The binder covers a surface of bacterial ribosome-binding factor A made up of exposed β-strands, the loops beside them and helices from either end of the chain. It is a 76-residue minibinder that meets this surface with its second and third helices and their adjoining loops.

Target sequence: MASIRCERVSTLLQKEIGEILLKGLRDPRIGFVTVTGVEVTKDMRSAKVFVSILGDALVKKETMEALHHARPYIQNQLGTRIRLRFMPILHFYLDESGERGARIESLIQKLHLETK

Starting binder sequence: DDDDDDDDDGDDDDRRMRVRFMNRMARKLIRYLRRNGVRGRELREAALEQLRFPFRFFPKAFRRFLRNFDRLLAAQ

All structures and outcomes here are predicted by a model, and none is measured in an experiment. Each step applies edits to the parent sequence, the best design so far, and they carry forward only if the variant improves on it.

Step 1. The predicted binding call for D4→A with P54→K is a gain. Binder position 4 has no steady target contact in either form. In helix 3, proline touches target T34, while lysine also reaches target F32 and hydrogen-bonds to the backbone of V33. Binder R56 gains a bond to the backbone of target V35. Position 54 is the likelier cause, though the edits are not tested separately.

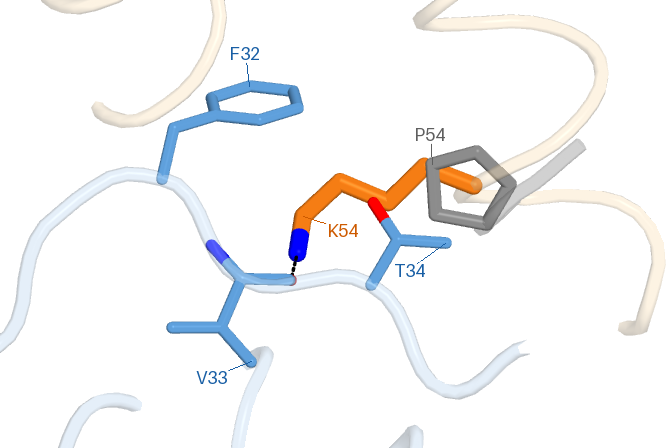
P54→K, with the old side chain gray, the new one orange, and target F32, V33 and T34 blue. These views use one predicted model apiece and draw its polar contacts as dashes; the text counts only contacts that most of the models share.

Step 2. E42→L with F53→Y is expected to leave the binder about as potent as the parent sequence. Leucine keeps the contact with target L107 and adds L111, while tyrosine keeps target T34 and R100 but loses T36. These helix 3 changes may offset each other, or each may matter little.

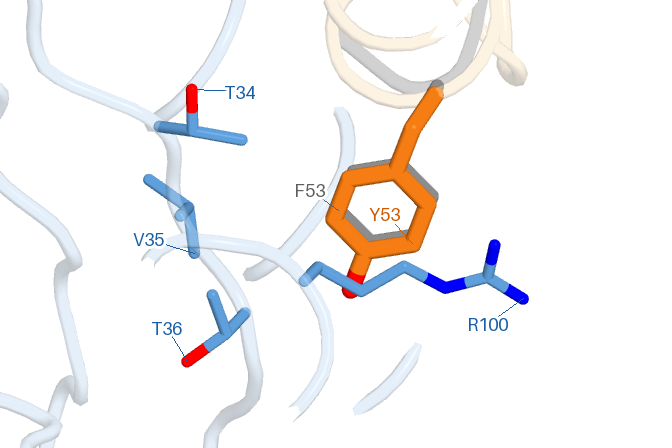
F53→Y beside target T34, V35, T36 and R100.

Step 3. The modelled complex with the M22→F, M25→Q variant is tighter than that of the parent sequence. Both methionines, in helix 2, only graze target L22, whereas both replacements rest against it. Better cover for this hydrophobic side chain plausibly outweighs the lost salt bridge between binder R18 and target E19. Both edits carry forward.

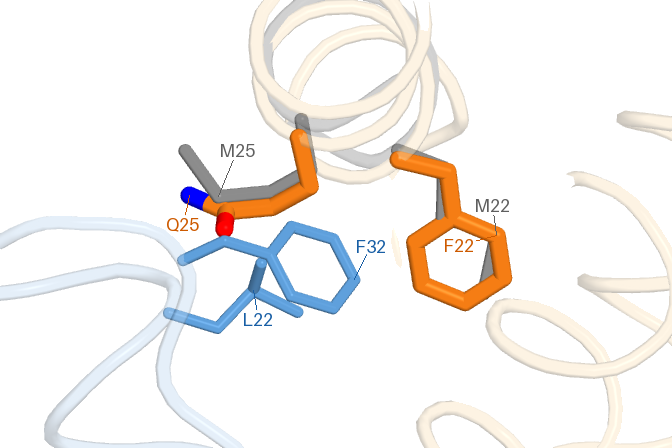
M22→F and M25→Q near target L22 and F32.

Step 4. The binder is changed by Y32→H and K54→F, and what follows for predicted binding is a large impairment. Tyrosine, in helix 2, spans target L54, G55 and I108, but the smaller histidine reaches only L54. Phenylalanine adds hydrophobic contact with target L22 yet gives up the hydrogen bond to V33. Either loss could be responsible.

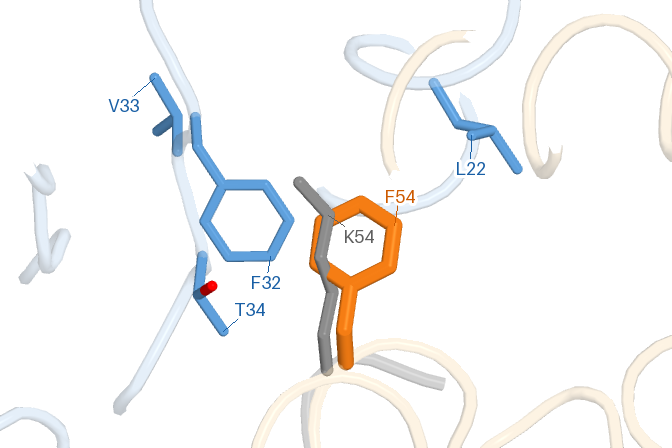
K54→F among target L22, F32, V33 and T34.

Step 5. Set against the parent sequence, the R56→K, F57→Y variant has inferior computed binding. In the loop after helix 3, arginine hydrogen-bonds to target Q14 and the V35 backbone, while lysine, with fewer donor groups, merely brushes Q14. Tyrosine keeps phenylalanine's contacts with target T11, Q14 and K15, so suspicion falls on the missing arginine.

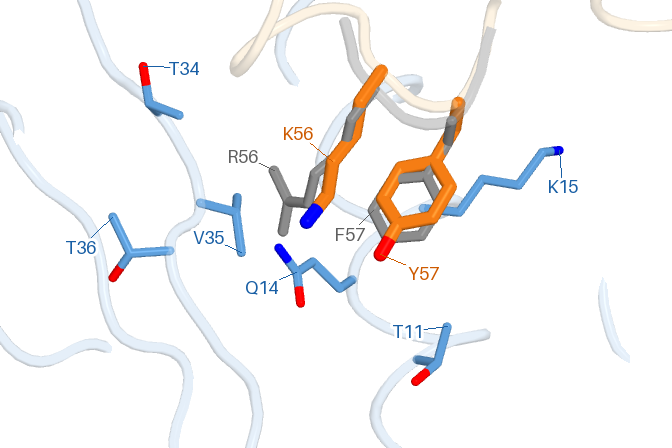
R56→K and F57→Y with target T11, Q14, K15 and V35.

Step 6. The predicted call for F53→W with K54→Y is a large loss. Tryptophan loses target T36, and binder K28 loses its bond to the backbone of target I30. Tyrosine retains the hydrogen bond to target V33 and adds contact with L22, so that bond alone is not enough. Two bulkier neighbours may fit poorly against the strand.

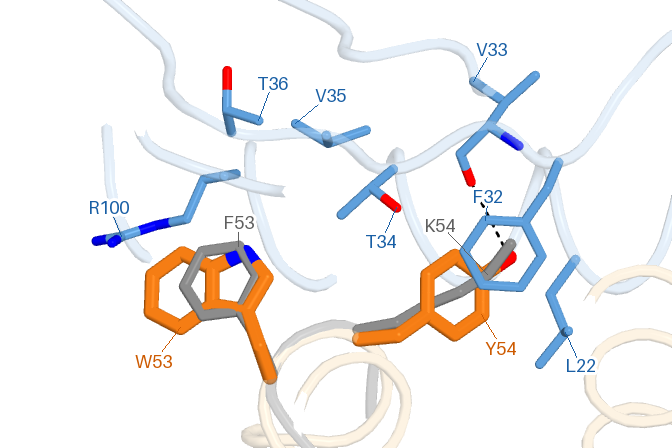
F53→W and K54→Y with target L22, F32 to T36, and R100.

Step 7. L33→Q with E49→M is predicted to render the binder far less potent. Leucine in helix 2 lies against target I104, and glutamate in helix 3 forms a salt bridge with target R103. Neither replacement holds a steady contact, and the binder shifts position, probably because a hydrophobic anchor and a charge pair disappear together.

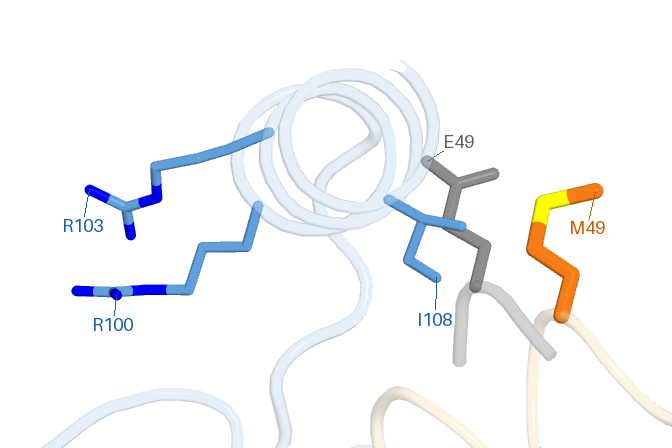
E49→M near target R100, R103 and I108.

Step 8. The E49→D, F53→D variant is modelled to bind less tightly than the parent sequence. Binder D49 pairs with target R100 and R103, and binder D53 also pairs with R100. However, the ring's contacts with target T34 and T36 are gone. Exposed salt bridges compete with water, which may be why the added ones fail to compensate.

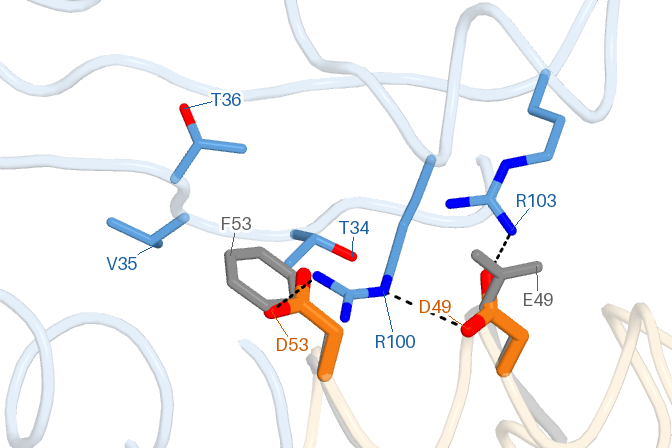
E49→D and F53→D with target T34, T36, R100 and R103.

Step 9. The edits are Q50→F and F57→Y, and the predicted result is impaired binding. Glutamine in helix 3 hydrogen-bonds to the backbone of target R100. Phenylalanine cannot, and it sits against target F32, A102 and I104 as the binder shifts. Binder Y57 also misses target T11. Since F57→Y appears in step 5 too, it may contribute to both losses.

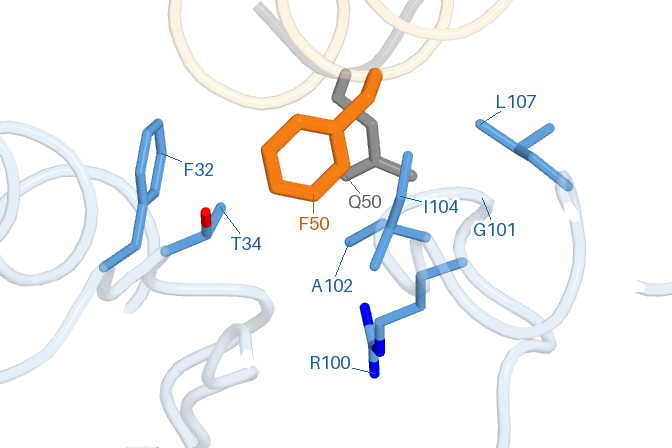
Q50→F among target F32, R100, A102 and I104.

Step 10. Compared with the parent sequence, the L29→A, L51→I variant is about indistinguishable in computed binding. Both positions, in helices 2 and 3 respectively, still touch target F32, and binder Q25 joins them. This ring seems to accept different arrangements of nonpolar neighbours.

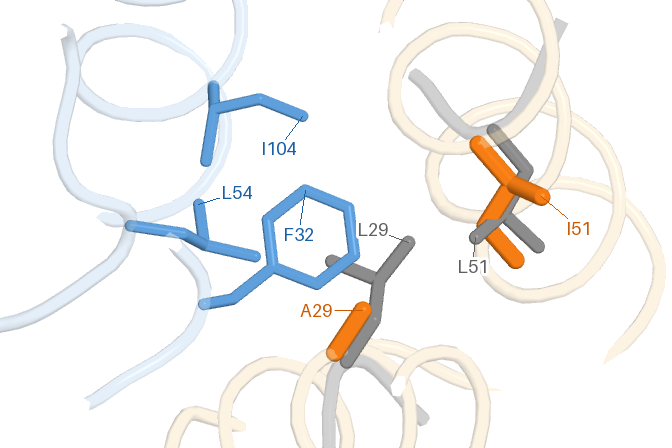
L29→A and L51→I around target F32, L54 and I104.

Step 11. The predicted call for L33→A with F53→V is essentially no change. Alanine still reaches target I104, unlike the earlier glutamine. Valine trades target T34, T36 and R100 for G101, while binder L29 picks up target L54. An aromatic ring at binder position 53 thus appears dispensable, at least in this pairing.

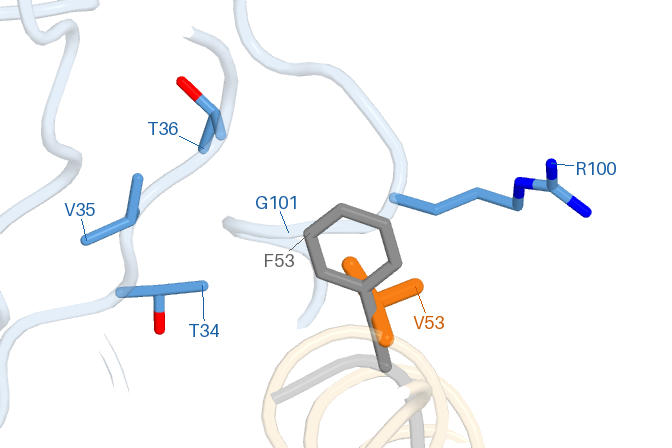
F53→V beside target T34, T36, R100 and G101.

Step 12. Y32→Q with F53→E is expected to make the binder much less potent. Glutamine keeps target L54 but loses G55 and I108, as histidine does. Glutamate forms a salt bridge with target R100 but leaves T34 and T36, and binder R56 loses its bond to target V35. Again, a new charge pair does not appear to make up for lost packing.

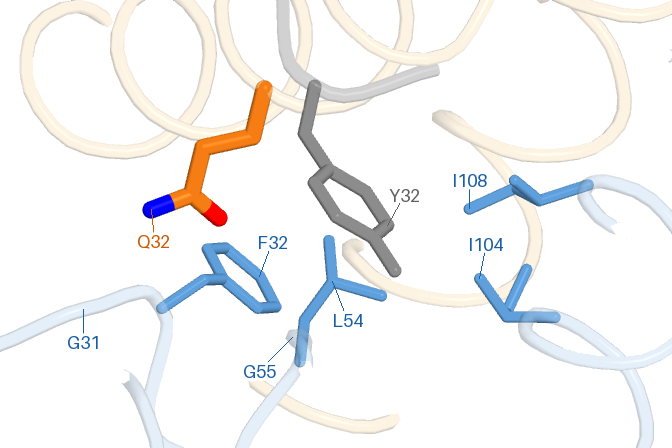
Y32→Q near target F32, L54, G55 and I108.

Step 13. The modelled complex with the Y32→M, R56→N variant is much looser than that of the parent sequence. Methionine touches only target L54, suggesting that hydrophobicity cannot stand in for tyrosine's shape and reach. The short asparagine makes neither of arginine's bonds to target Q14 and V35.

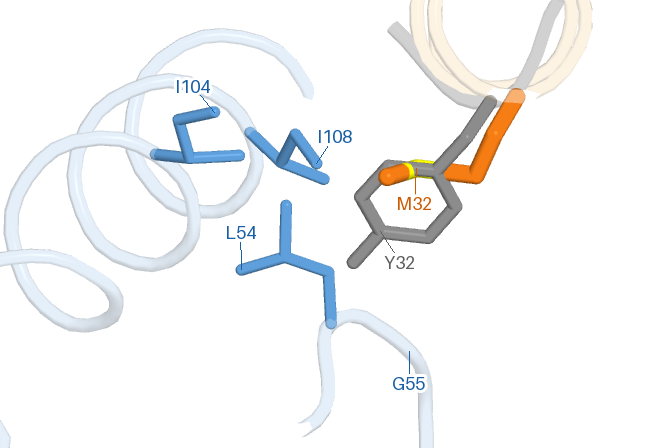
Y32→M with target L54, G55, I104 and I108.

Step 14. The binder receives E49→D and R56→E, and predicted binding is impaired. Aspartate preserves the salt bridge to target R103 but no longer lies along that side chain. Glutamate cannot donate the hydrogen bonds that arginine makes, and only skims target Q14. Both edits may contribute.

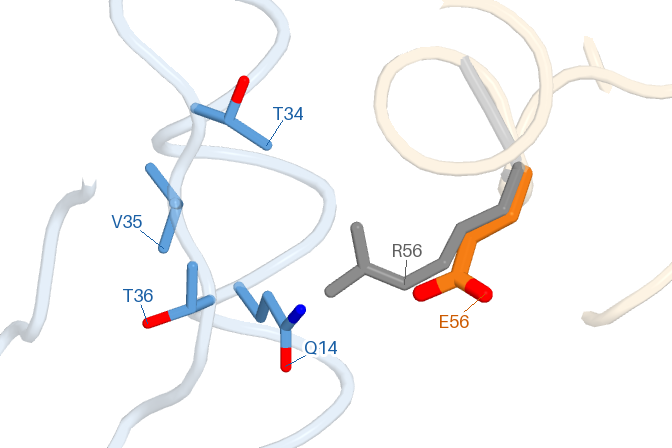
R56→E beside target Q14, T34, V35 and T36.

Step 15. Against the parent sequence, the E49→Q, L51→V variant shows inferior computed binding. Neutral glutamine loses the salt bridge to target R103, and the shorter valine scarcely reaches target F32. New hydrogen bonds from binder Q25 to the backbone of target I30 and G31 apparently do not cover the cost.

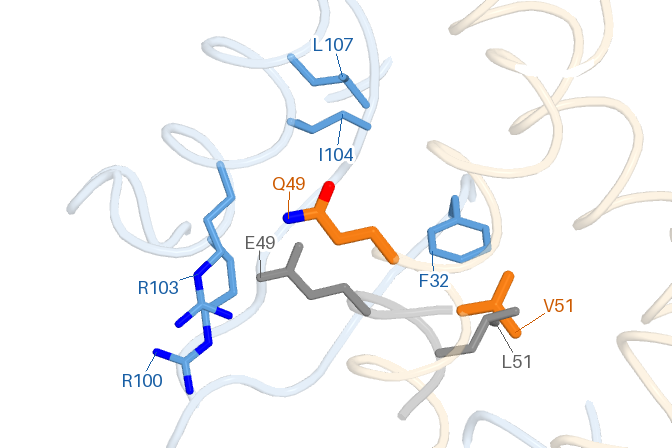
E49→Q and L51→V with target F32, R103 and L107.

Step 16. The predicted call for F21→Y with L51→K is a large loss. In the parent sequence, binder F21 covers target L22 and K23, and binder L51 meets target F32. The variant cannot be placed reliably on the target, so no new contacts explain the result. A charge beside target F32 is a plausible cause, but the tyrosine cannot be excluded.

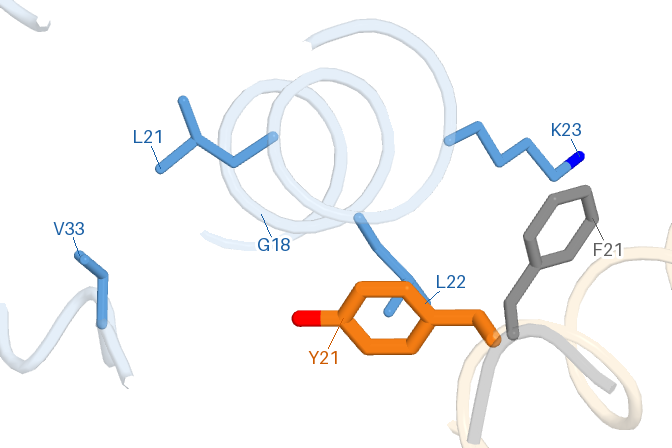
F21→Y, overlaid on the pose of the parent sequence, near target L22, K23 and V33.

Step 17. Q50→R with K54→S is predicted to leave the binder about equally potent. Arginine gives up the backbone bond to target R100, but bonds to target S52 and lies against F32, L54 and I104. Serine hydrogen-bonds to target T34 instead of V33. One set of polar contacts seems to substitute for another.

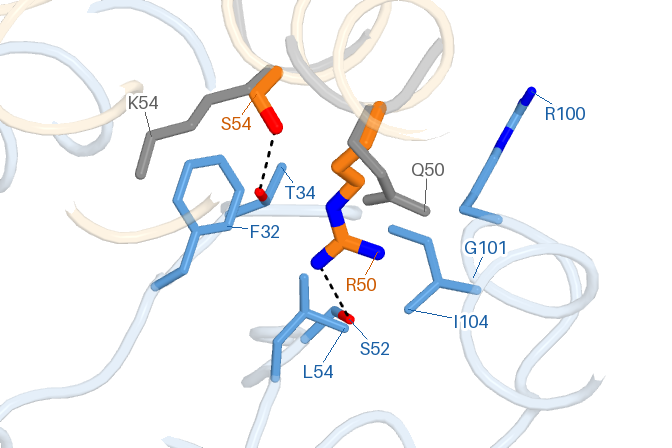
Q50→R and K54→S among target F32, T34, S52, L54 and I104.

Step 18. The F22→I, K54→G variant is modelled to bind far less tightly than the parent sequence. Isoleucine loses target L22, as does binder Q25. Glycine loses target F32 and the V33 bond, retains only a trace of contact with T34, and may also loosen helix 3.

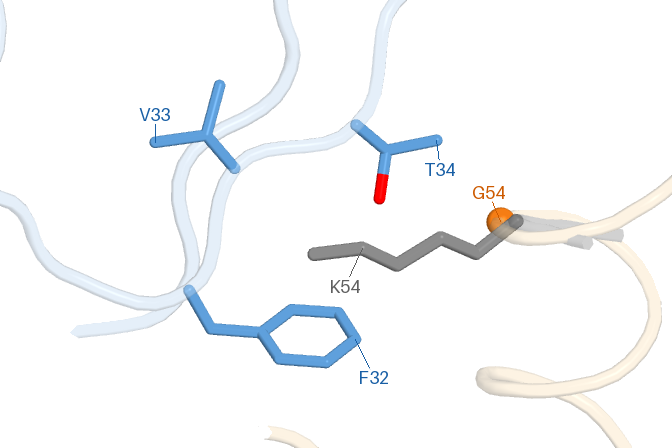
K54→G beside target F32, V33 and T34.

Step 19. The binder is changed by F21→L and A46→L, and what follows for predicted binding is enhancement. Binder L21 keeps the contacts with target L22 and K23. In helix 3, alanine hardly reaches target I104, whereas leucine settles against it. The salt bridge from binder R18 to target E19 returns, though it also does so in many losing variants. Filling space beside target I104 is the likelier explanation, but neither edit is isolated. Both carry forward.

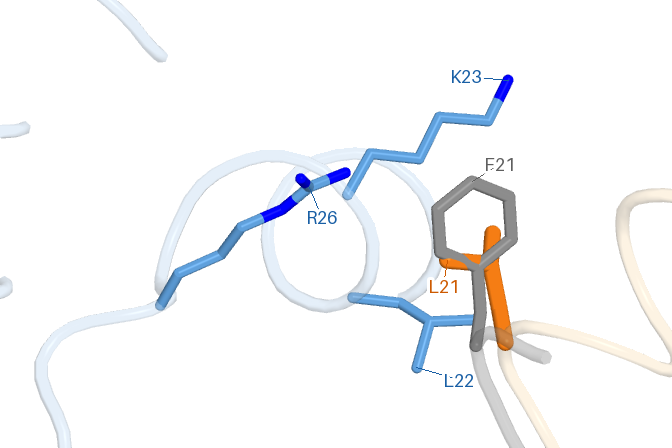
F21→L near target L22, K23 and R26.

The best design overall carries D4→A, F21→L, M22→F, M25→Q, A46→L and P54→K. It is predicted to bind far better than the start, with a confidently modelled interface.

Final binder sequence: DDDADDDDDGDDDDRRMRVRLFNRQARKLIRYLRRNGVRGRELRELALEQLRFKFRFFPKAFRRFLRNFDRLLAAQ

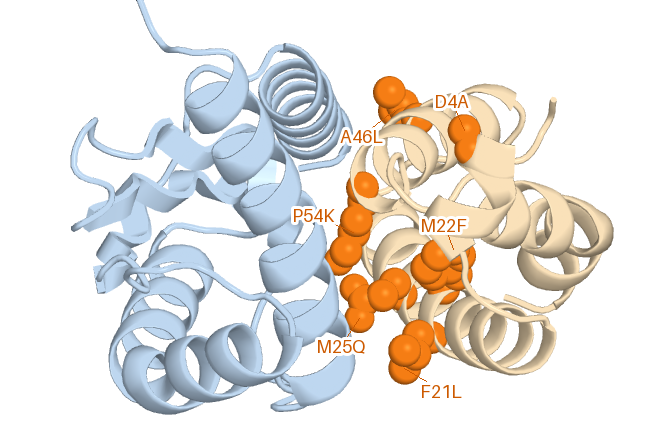
The whole final complex, with the target pale blue, the binder pale orange and the side chains that differ from the start as orange spheres.

Because the edits come in pairs, preferences at single positions are inferred. The predictions favor covering the target's exposed hydrophobic residues: binder L21, F22 and Q25 over target L22, nonpolar side chains at binder 29 and 51 against target F32, and others at binder 33 and 46 against target I104. They also favor binder Y32 spanning target L54, G55 and I108, binder E49 pairing with target R103, and binder R56 bonding to target Q14 and V35. Binder positions 50 and 54 suit non-aromatic side chains that both pack and hydrogen-bond, while 53 accepts phenylalanine, tyrosine or valine. The predictions argue against replacing binder Y32, E49 or R56, and against an aromatic residue or glycine at 54, an acid or tryptophan at 53, tyrosine at 57 and lysine at 51.